# Reading the interface between a minibinder and an HPr domain

The target is an HPr domain-containing protein from an unclassified member of Candidatus Omnitrophota, and the sequence used here may be just one domain of it. The binding site is a largely helical, hydrophobic surface.

Target sequence: MKVKKKMRVRAKLGLHARPAAMFVEAANKFISKIRVRKDDLVVDGKSILNILMLGVECGDEILVEAEGEDAHQAVETLQEIVDKEDV

Starting minibinder, 64 residues long: SYFTPEDERRISSLLKILHRIERSGIVSEEEIRELKEIASRLEDEAMRRQFEEKIDELEARLNQ

A model of the two together, with the target as the first chain:
């Protein structure tokens, strides 16, 4: 099963250290492979350094792809984290 | 918890330097020293190891 969803980052400082760690911690709890795309870059969503190097800022749109048996739940959970503003 | 405020600032400083290196495609010995100094102060061990590995990759590029 492959699920893709566009997500707009709401955190004031973007996917900086704390929200990136929250995202990666959550992603690592799922069996699905997780990929995150910003513009032409695609990175492993389970690697915190890869997420940080992506340079996602507040208001940026990312495409989150999950592939595996728990892909739908993975995308729903990651959407909730990306929606947080006060991180 | 995830990171101390001090580590968040260190990570931000590291990323600023790393992104500039990526945009220029050029890394200097001074930049490598600065990256190593900041990374060595990271309290989070996993994060420190990941940055140190990245810095080692960049240092290898500098030498040949």
């Amino acid at each position: 099963m492959k699920v893709k969803k566009k997500m707009r980052v709401r955190a004031k400082l973007g996917l900086h250290a704390r929200p990136a760690a929250m995202f990666v911690e959550a992603a690592n709890k799922f069996i699905s492979k997780i990929r995150v795309r910003k513009d032409d870059l695609v990175v492993d969503g389970k690697s915190i350094l890869n997420i940080l190097m992506l340079g996602v800022e507040c208001g940026d749109e990312i495409l989150v792809e999950a592939e595996g048996e728990d892909a739908h739940q993975a995308v729903e959970t990651l959407q909730e984290i990306v929606d947080k503003e006060d991180v | 918890s995830y990171f101390t405020p001090e580590d968040e600032r260190r990570i931000s400083s590291l990323l600023k330097i790393l992104h500039r290196i990526e945009r220029s495609g050029i890394v200097s010995e001074e930049e490598i020293r600065e990256l190593k100094e900041i990374a060595s102060r990271l309290e989070d061990e996993a994060m420190r190891r990941q940055f140190e590995e990245k810095i080692d990759e960049l240092e290898a590029r500098l030498n040949q």

One helical stretch of the target contributes Ala17, Arg18, Ala21, Met22 and Glu25, and another contributes Ile48, Leu49, Leu52 and Met53. Leu41, in a strand, and the loop residues Ser47 and Gly55 complete the site. The binder meets the first stretch with Tyr2 and Phe3, in its opening loop, and the second with its first and third helices.

Every structure and binding effect here is a computed prediction, and any of them may be mistaken. Each candidate carries substitutions in the binder and is compared with the baseline, the best design up to that point.

Candidate 1 puts glutamine in place of Leu18, a first-helix residue that rests against the target's Met53. Computed binding goes down sharply, and the model cannot place the binder with confidence. A polar amide is probably a poor substitute for leucine beside methionine's greasy side chain.

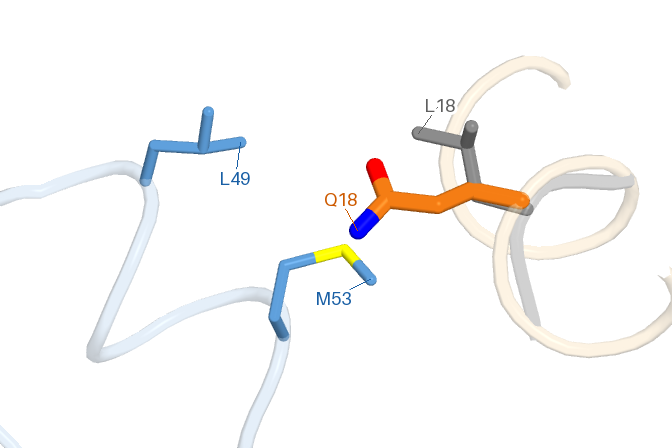
Glutamine in place of Leu18, overlaid on the baseline pose near target Leu49 and Met53, with the old side chain gray, the new one orange and target residues blue. Here and below, any dashes link polar atoms that lie close in one sampled model; only those that persist from model to model count as bonds in the text.

Candidate 2 has threonine in place of Ser28, a loop residue with no lasting target contact, and leucine in place of Gln50, which grazes the target's Ser47, Ile48 and Leu49 from the third helix. Predicted affinity is far lower, with no dependable arrangement of the two proteins. Such faint original contacts do not explain the loss.

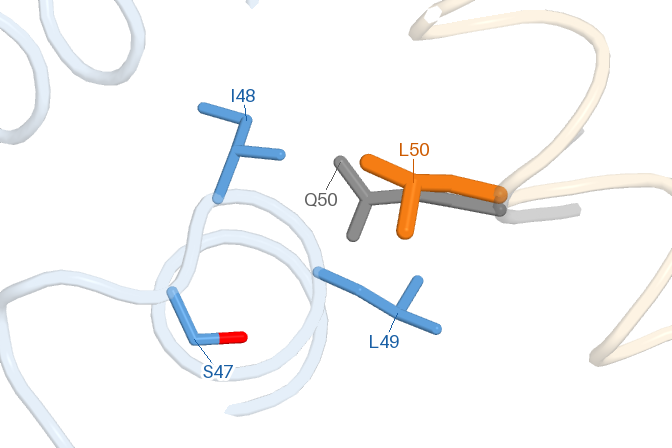
Leucine in place of Gln50, with target Ser47, Ile48 and Leu49.

Candidate 3 tries leucine in place of Phe3, which lies on the target's Ala17 and Ala21, with threonine in place of His19, which touches target Met53 and hydrogen-bonds to its backbone. The pair is predicted to weaken binding greatly, leaving the binder's position uncertain. Both new side chains are smaller and may fall short of their partners, though either could be responsible.

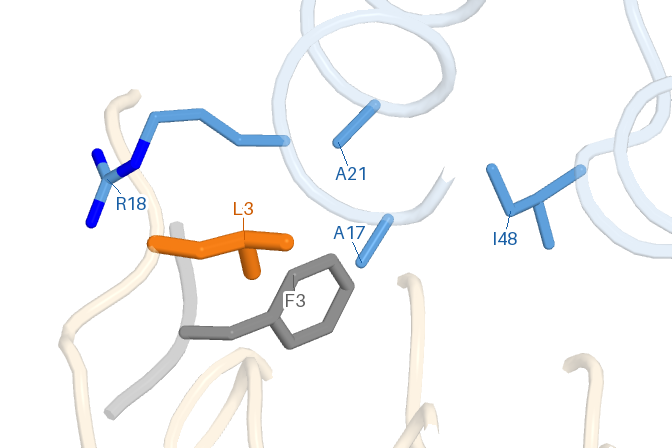
Leucine in place of Phe3, with target Ala17, Arg18, Ala21 and Ile48.

Candidate 4 introduces proline in place of Ser1 and threonine in place of Ser28. Both serines sit in loops, without steady contact with the target. Computed binding goes up, and both substitutions enter the baseline. Neither new residue engages the target consistently, so direct contacts do not account for the gain.

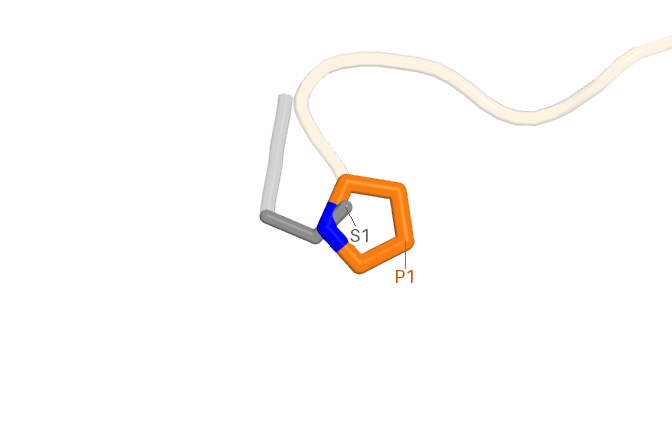
Proline in place of Ser1, with no target residue near enough to draw.

Candidate 5 uses methionine in place of Phe3, now against the target's Ala17, Ala21 and Ile48, and tyrosine in place of Leu15, which meets target Leu52 and Met53 from the first helix. Predicted affinity is much lower, and no reliable complex emerges. Methionine may cover the small alanines less well than a flat ring, or tyrosine may crowd the space that leucine fills.

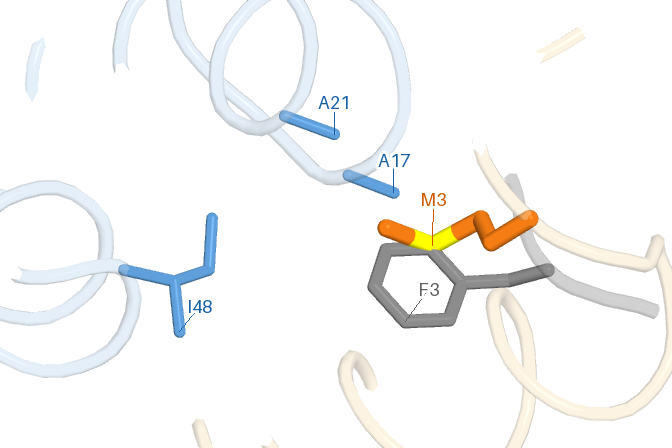
Methionine in place of Phe3, with target Ala17, Ala21 and Ile48.

Candidate 6 combines methionine in place of Leu15, the neighbor of target Leu52 and Met53, with tryptophan in place of Gln50, which leans on target Leu49. Computed binding goes down steeply, and the docking becomes doubtful. Both newcomers are hydrophobic, so greasiness alone appears insufficient. Methionine's flexibility or tryptophan's bulk could be the problem.

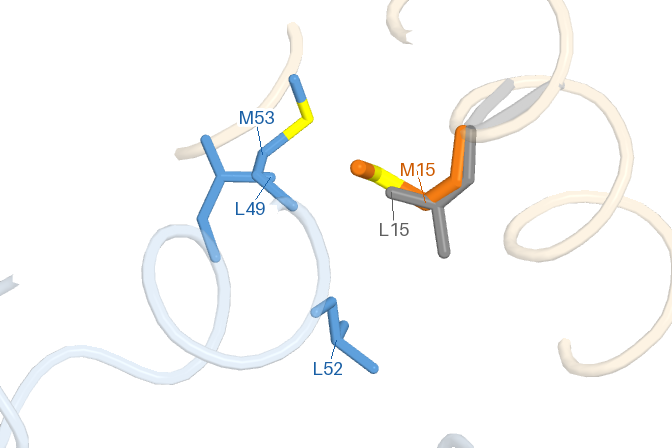
Methionine in place of Leu15, overlaid on the baseline pose beside target Leu49, Leu52 and Met53.

Candidate 7 has leucine in place of His19, which touches and hydrogen-bonds to target Met53, and tyrosine in place of Lys54, a third-helix residue lying against target Leu49. Together they are predicted to weaken binding severely, and there is no trustworthy pose to inspect. Lysine's flexible carbon chain may fit Leu49 better than a rigid ring, but the two substitutions cannot be judged separately.

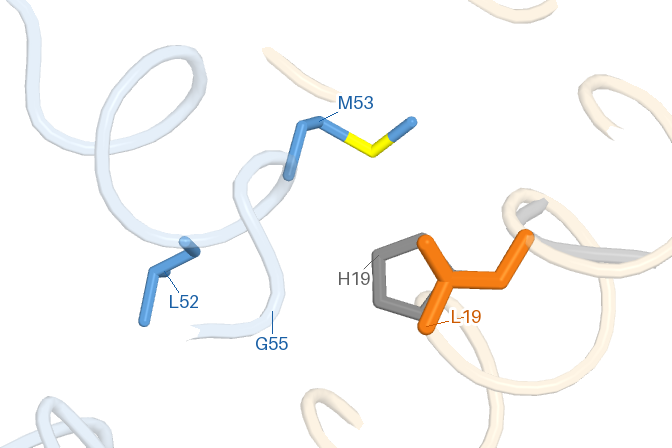
Leucine in place of His19, overlaid on the baseline pose with target Leu52, Met53 and Gly55.

Candidate 8 sets histidine in place of Gln50 and isoleucine in place of Phe51, adjacent third-helix residues that both contact the target's Leu49. Predicted affinity is far lower, with no convincing placement of the binder. Isoleucine offers less surface than phenylalanine and may leave Leu49 poorly covered, although the histidine could also contribute.

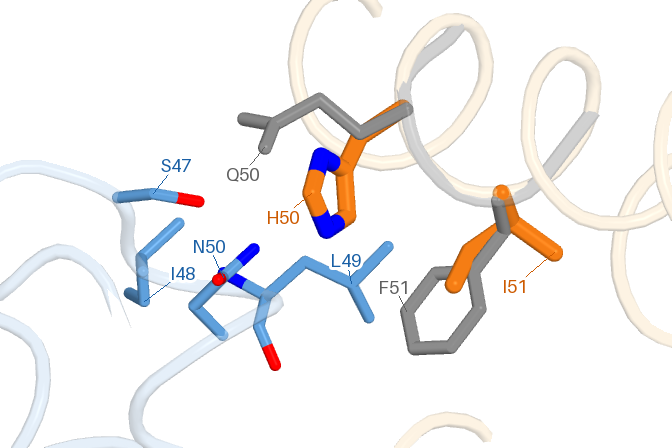
Histidine in place of Gln50 and isoleucine in place of Phe51, overlaid on the baseline pose near target Ser47, Ile48, Leu49 and Asn50.

Candidate 9 makes one substitution, leucine in place of Gln50, which sits against target Leu49. Computed binding goes down by a large margin, and the model settles on no clear complex. One leucine beside another looks chemically reasonable, so the contacts offer no explanation for the loss on this baseline.

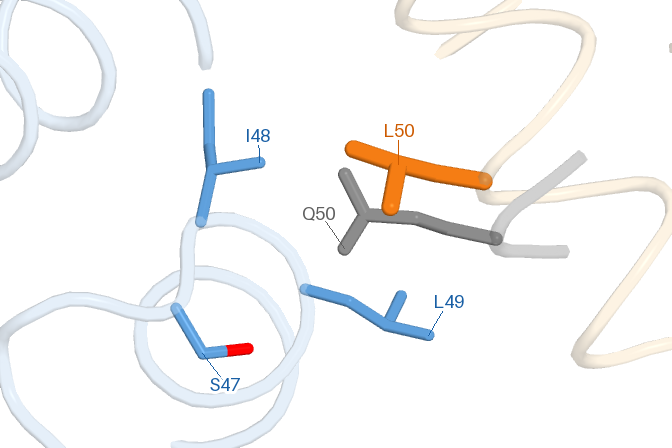
Leucine in place of Gln50, shown with target Ser47, Ile48 and Leu49.

Candidate 10 changes the first helix twice: valine in place of Ile11, which brushes the target's Ala17 and Leu52, and histidine in place of Leu18, which rests on target Met53. The combination is predicted to weaken binding drastically, and the binding geometry is unresolved. A polar residue at position 18 is a plausible cause, as with glutamine, but the shorter valine cannot be ruled out.

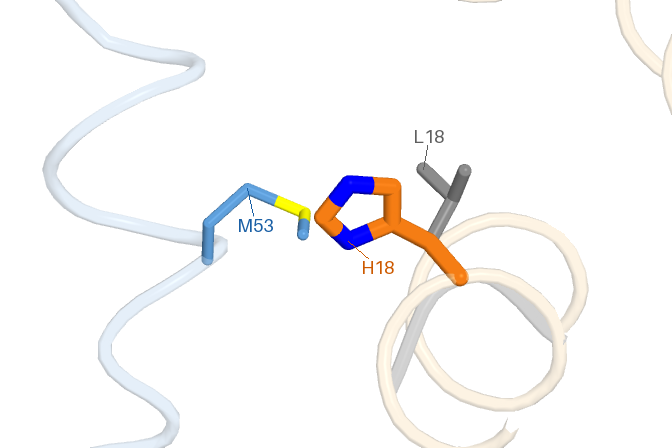
Histidine in place of Leu18, overlaid on the baseline pose next to target Met53.

Candidate 11 puts glutamate in place of Met47, a third-helix residue that nestles against the target's Ile48. Predicted affinity is much lower, and the binder has no well-defined position. Burying a carboxylate against isoleucine would strip away its water without supplying a polar partner, which likely explains the drop.

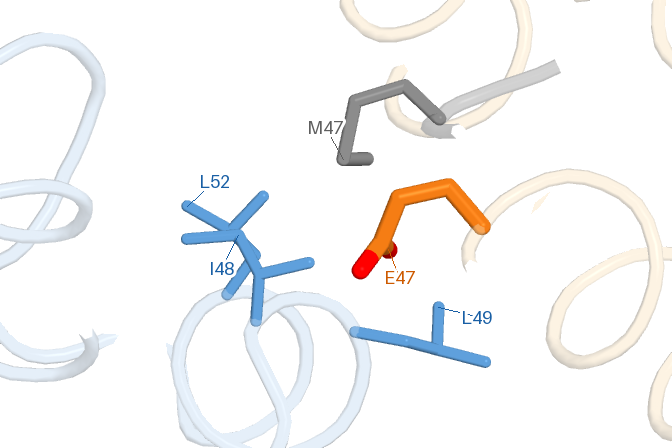
Glutamate in place of Met47, with target Ile48, Leu49 and Leu52.

Candidate 12 tries arginine in place of Leu18, again beside target Met53. Computed binding goes down heavily, without a credible pose. Glutamine, histidine and arginine differ in shape and charge, but all bring polar groups, suggesting that this spot needs a nonpolar side chain.

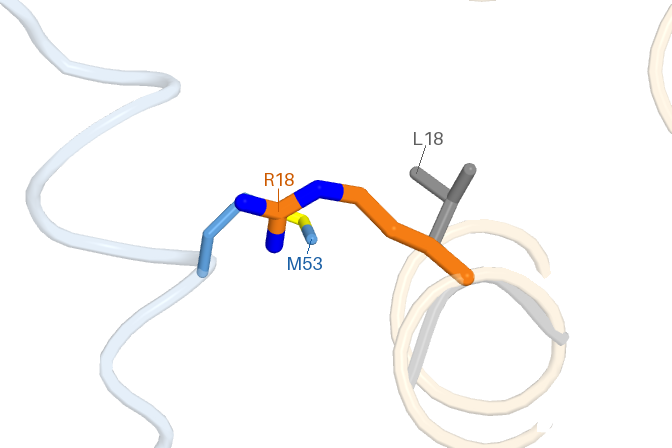
Arginine in place of Leu18, overlaid on the baseline pose by target Met53.

Candidate 13 has glutamine in place of Glu22, a first-helix residue that also lies against target Met53. The substitution is predicted to strengthen binding and is carried forward. Gln22 only skims the target's Leu41 and Met53, so added packing is an unlikely cause. More plausibly, a neutral amide is easier to accommodate than a negative charge at the edge of a hydrophobic patch.

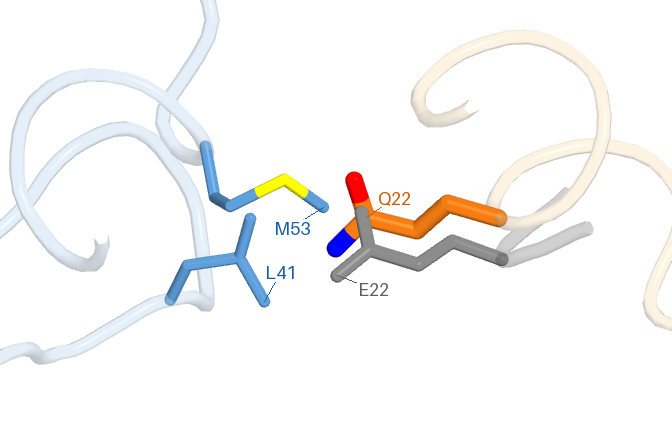
Glutamine in place of Glu22, with target Leu41 and Met53.

Candidate 14 pairs alanine in place of Ser13, a first-helix residue with no regular target contact, with arginine in place of His19. That histidine now hydrogen-bonds to the backbones of target Leu52 and Met53 and rests on Met53. Predicted affinity is lower, so the baseline stands. Arg19 still touches Met53 and bonds to the Leu52 backbone, but loses the bond to Met53, while Ala13 stays out of the interface. The charge may suit this surface poorly, though arginine's effect is not isolated.

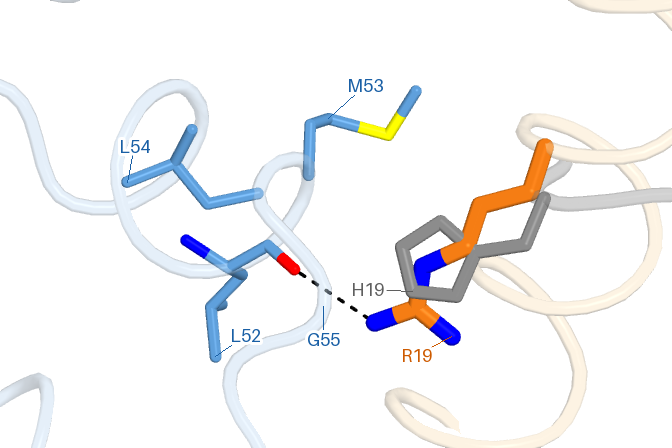
Arginine in place of His19, with target Leu52, Met53, Leu54 and Gly55.

Candidate 15 returns to leucine in place of Gln50, which still contacts target Leu49. Computed binding is essentially unchanged, and the baseline keeps its glutamine. Leu50 only grazes the target's Ile48 and Leu49, and the binder's Phe3 loses its contact with Ile48. The only difference from candidate 9 is the binder's Gln22, which may make the interface more tolerant of change.

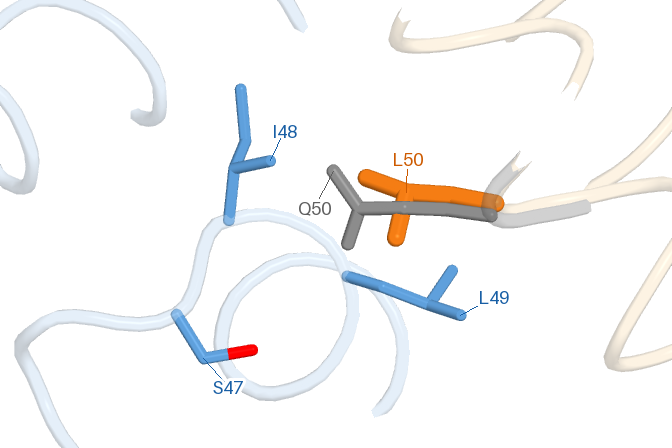
Leucine in place of Gln50, alongside target Ser47, Ile48 and Leu49.

Candidate 16 has leucine in place of His19, which touches target Met53 and bonds to the backbone there and at Leu52, plus histidine in place of Ala46, a third-helix residue without steady target contact. Predicted affinity is higher, and both substitutions are kept. Leu19 lies against the target's Met53 and Gly55, and His46 lightly touches target Ile48. The binder's Gln22 now presses on Met53 and hydrogen-bonds to its backbone, apparently taking over the old histidine's role. That could help explain the contrast with candidate 7, which lacks Gln22 but also carries Tyr54. Neither new substitution can take sole credit.

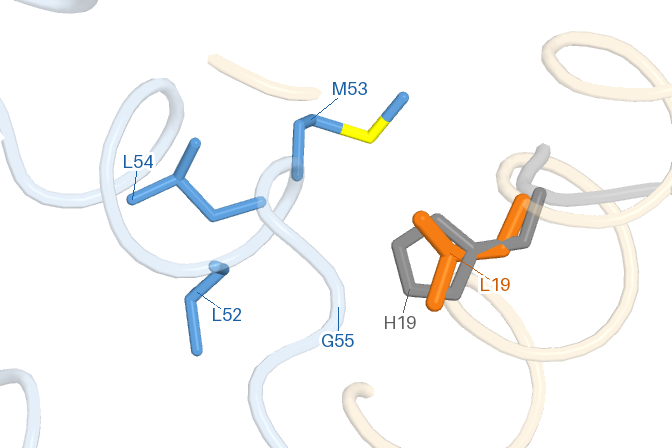
Leucine in place of His19, with target Leu52, Met53, Leu54 and Gly55.

Candidate 16 is the best design overall, with a confidently modelled interface and predicted affinity far higher than at the start. It carries Pro1, Leu19, Gln22, Thr28 and His46.

Final sequence: PYFTPEDERRISSLLKILLRIQRSGIVTEEEIRELKEIASRLEDEHMRRQFEEKIDELEARLNQ

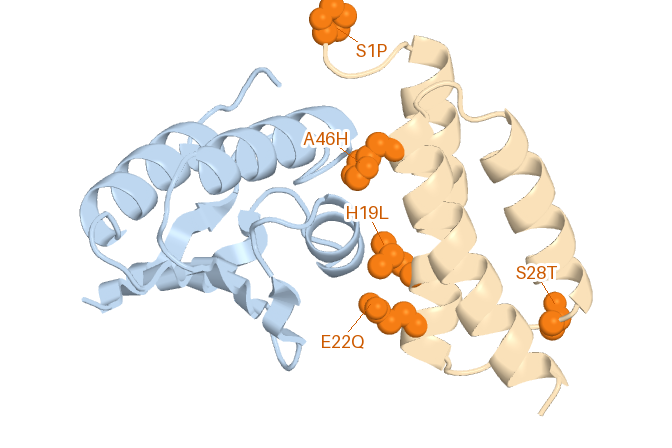
The final complex, with the target pale blue, the binder pale orange and side chains that differ from the start as orange spheres.

For this target, the predictions favor close hydrophobic coverage of its Ile48, Leu49, Leu52 and Met53. The clearest requirements in the binder are nonpolar side chains at positions 18 and 47, with leucine against Met53 and methionine against Ile48. Position 22 does better with neutral glutamine than with glutamate. Alongside it, leucine at position 19 can pack on Met53 while the glutamine supplies the backbone hydrogen bond.

The remaining contacts look worth preserving, on less direct evidence. The binder's Phe3 covers target Ala17, Ala21 and Ile48, its Ile11 meets Ala17, and its Leu15 meets Leu52. Its Gln50, Phe51 and Lys54 gather around target Leu49. Its Tyr2, never varied, lies across target Ala21, Met22 and Glu25 and hydrogen-bonds to that glutamate. The predictions argue against polar or charged groups at binder positions 18 and 47, against trimming the aromatic rings casually, and against assuming that any larger or greasier side chain will fit better.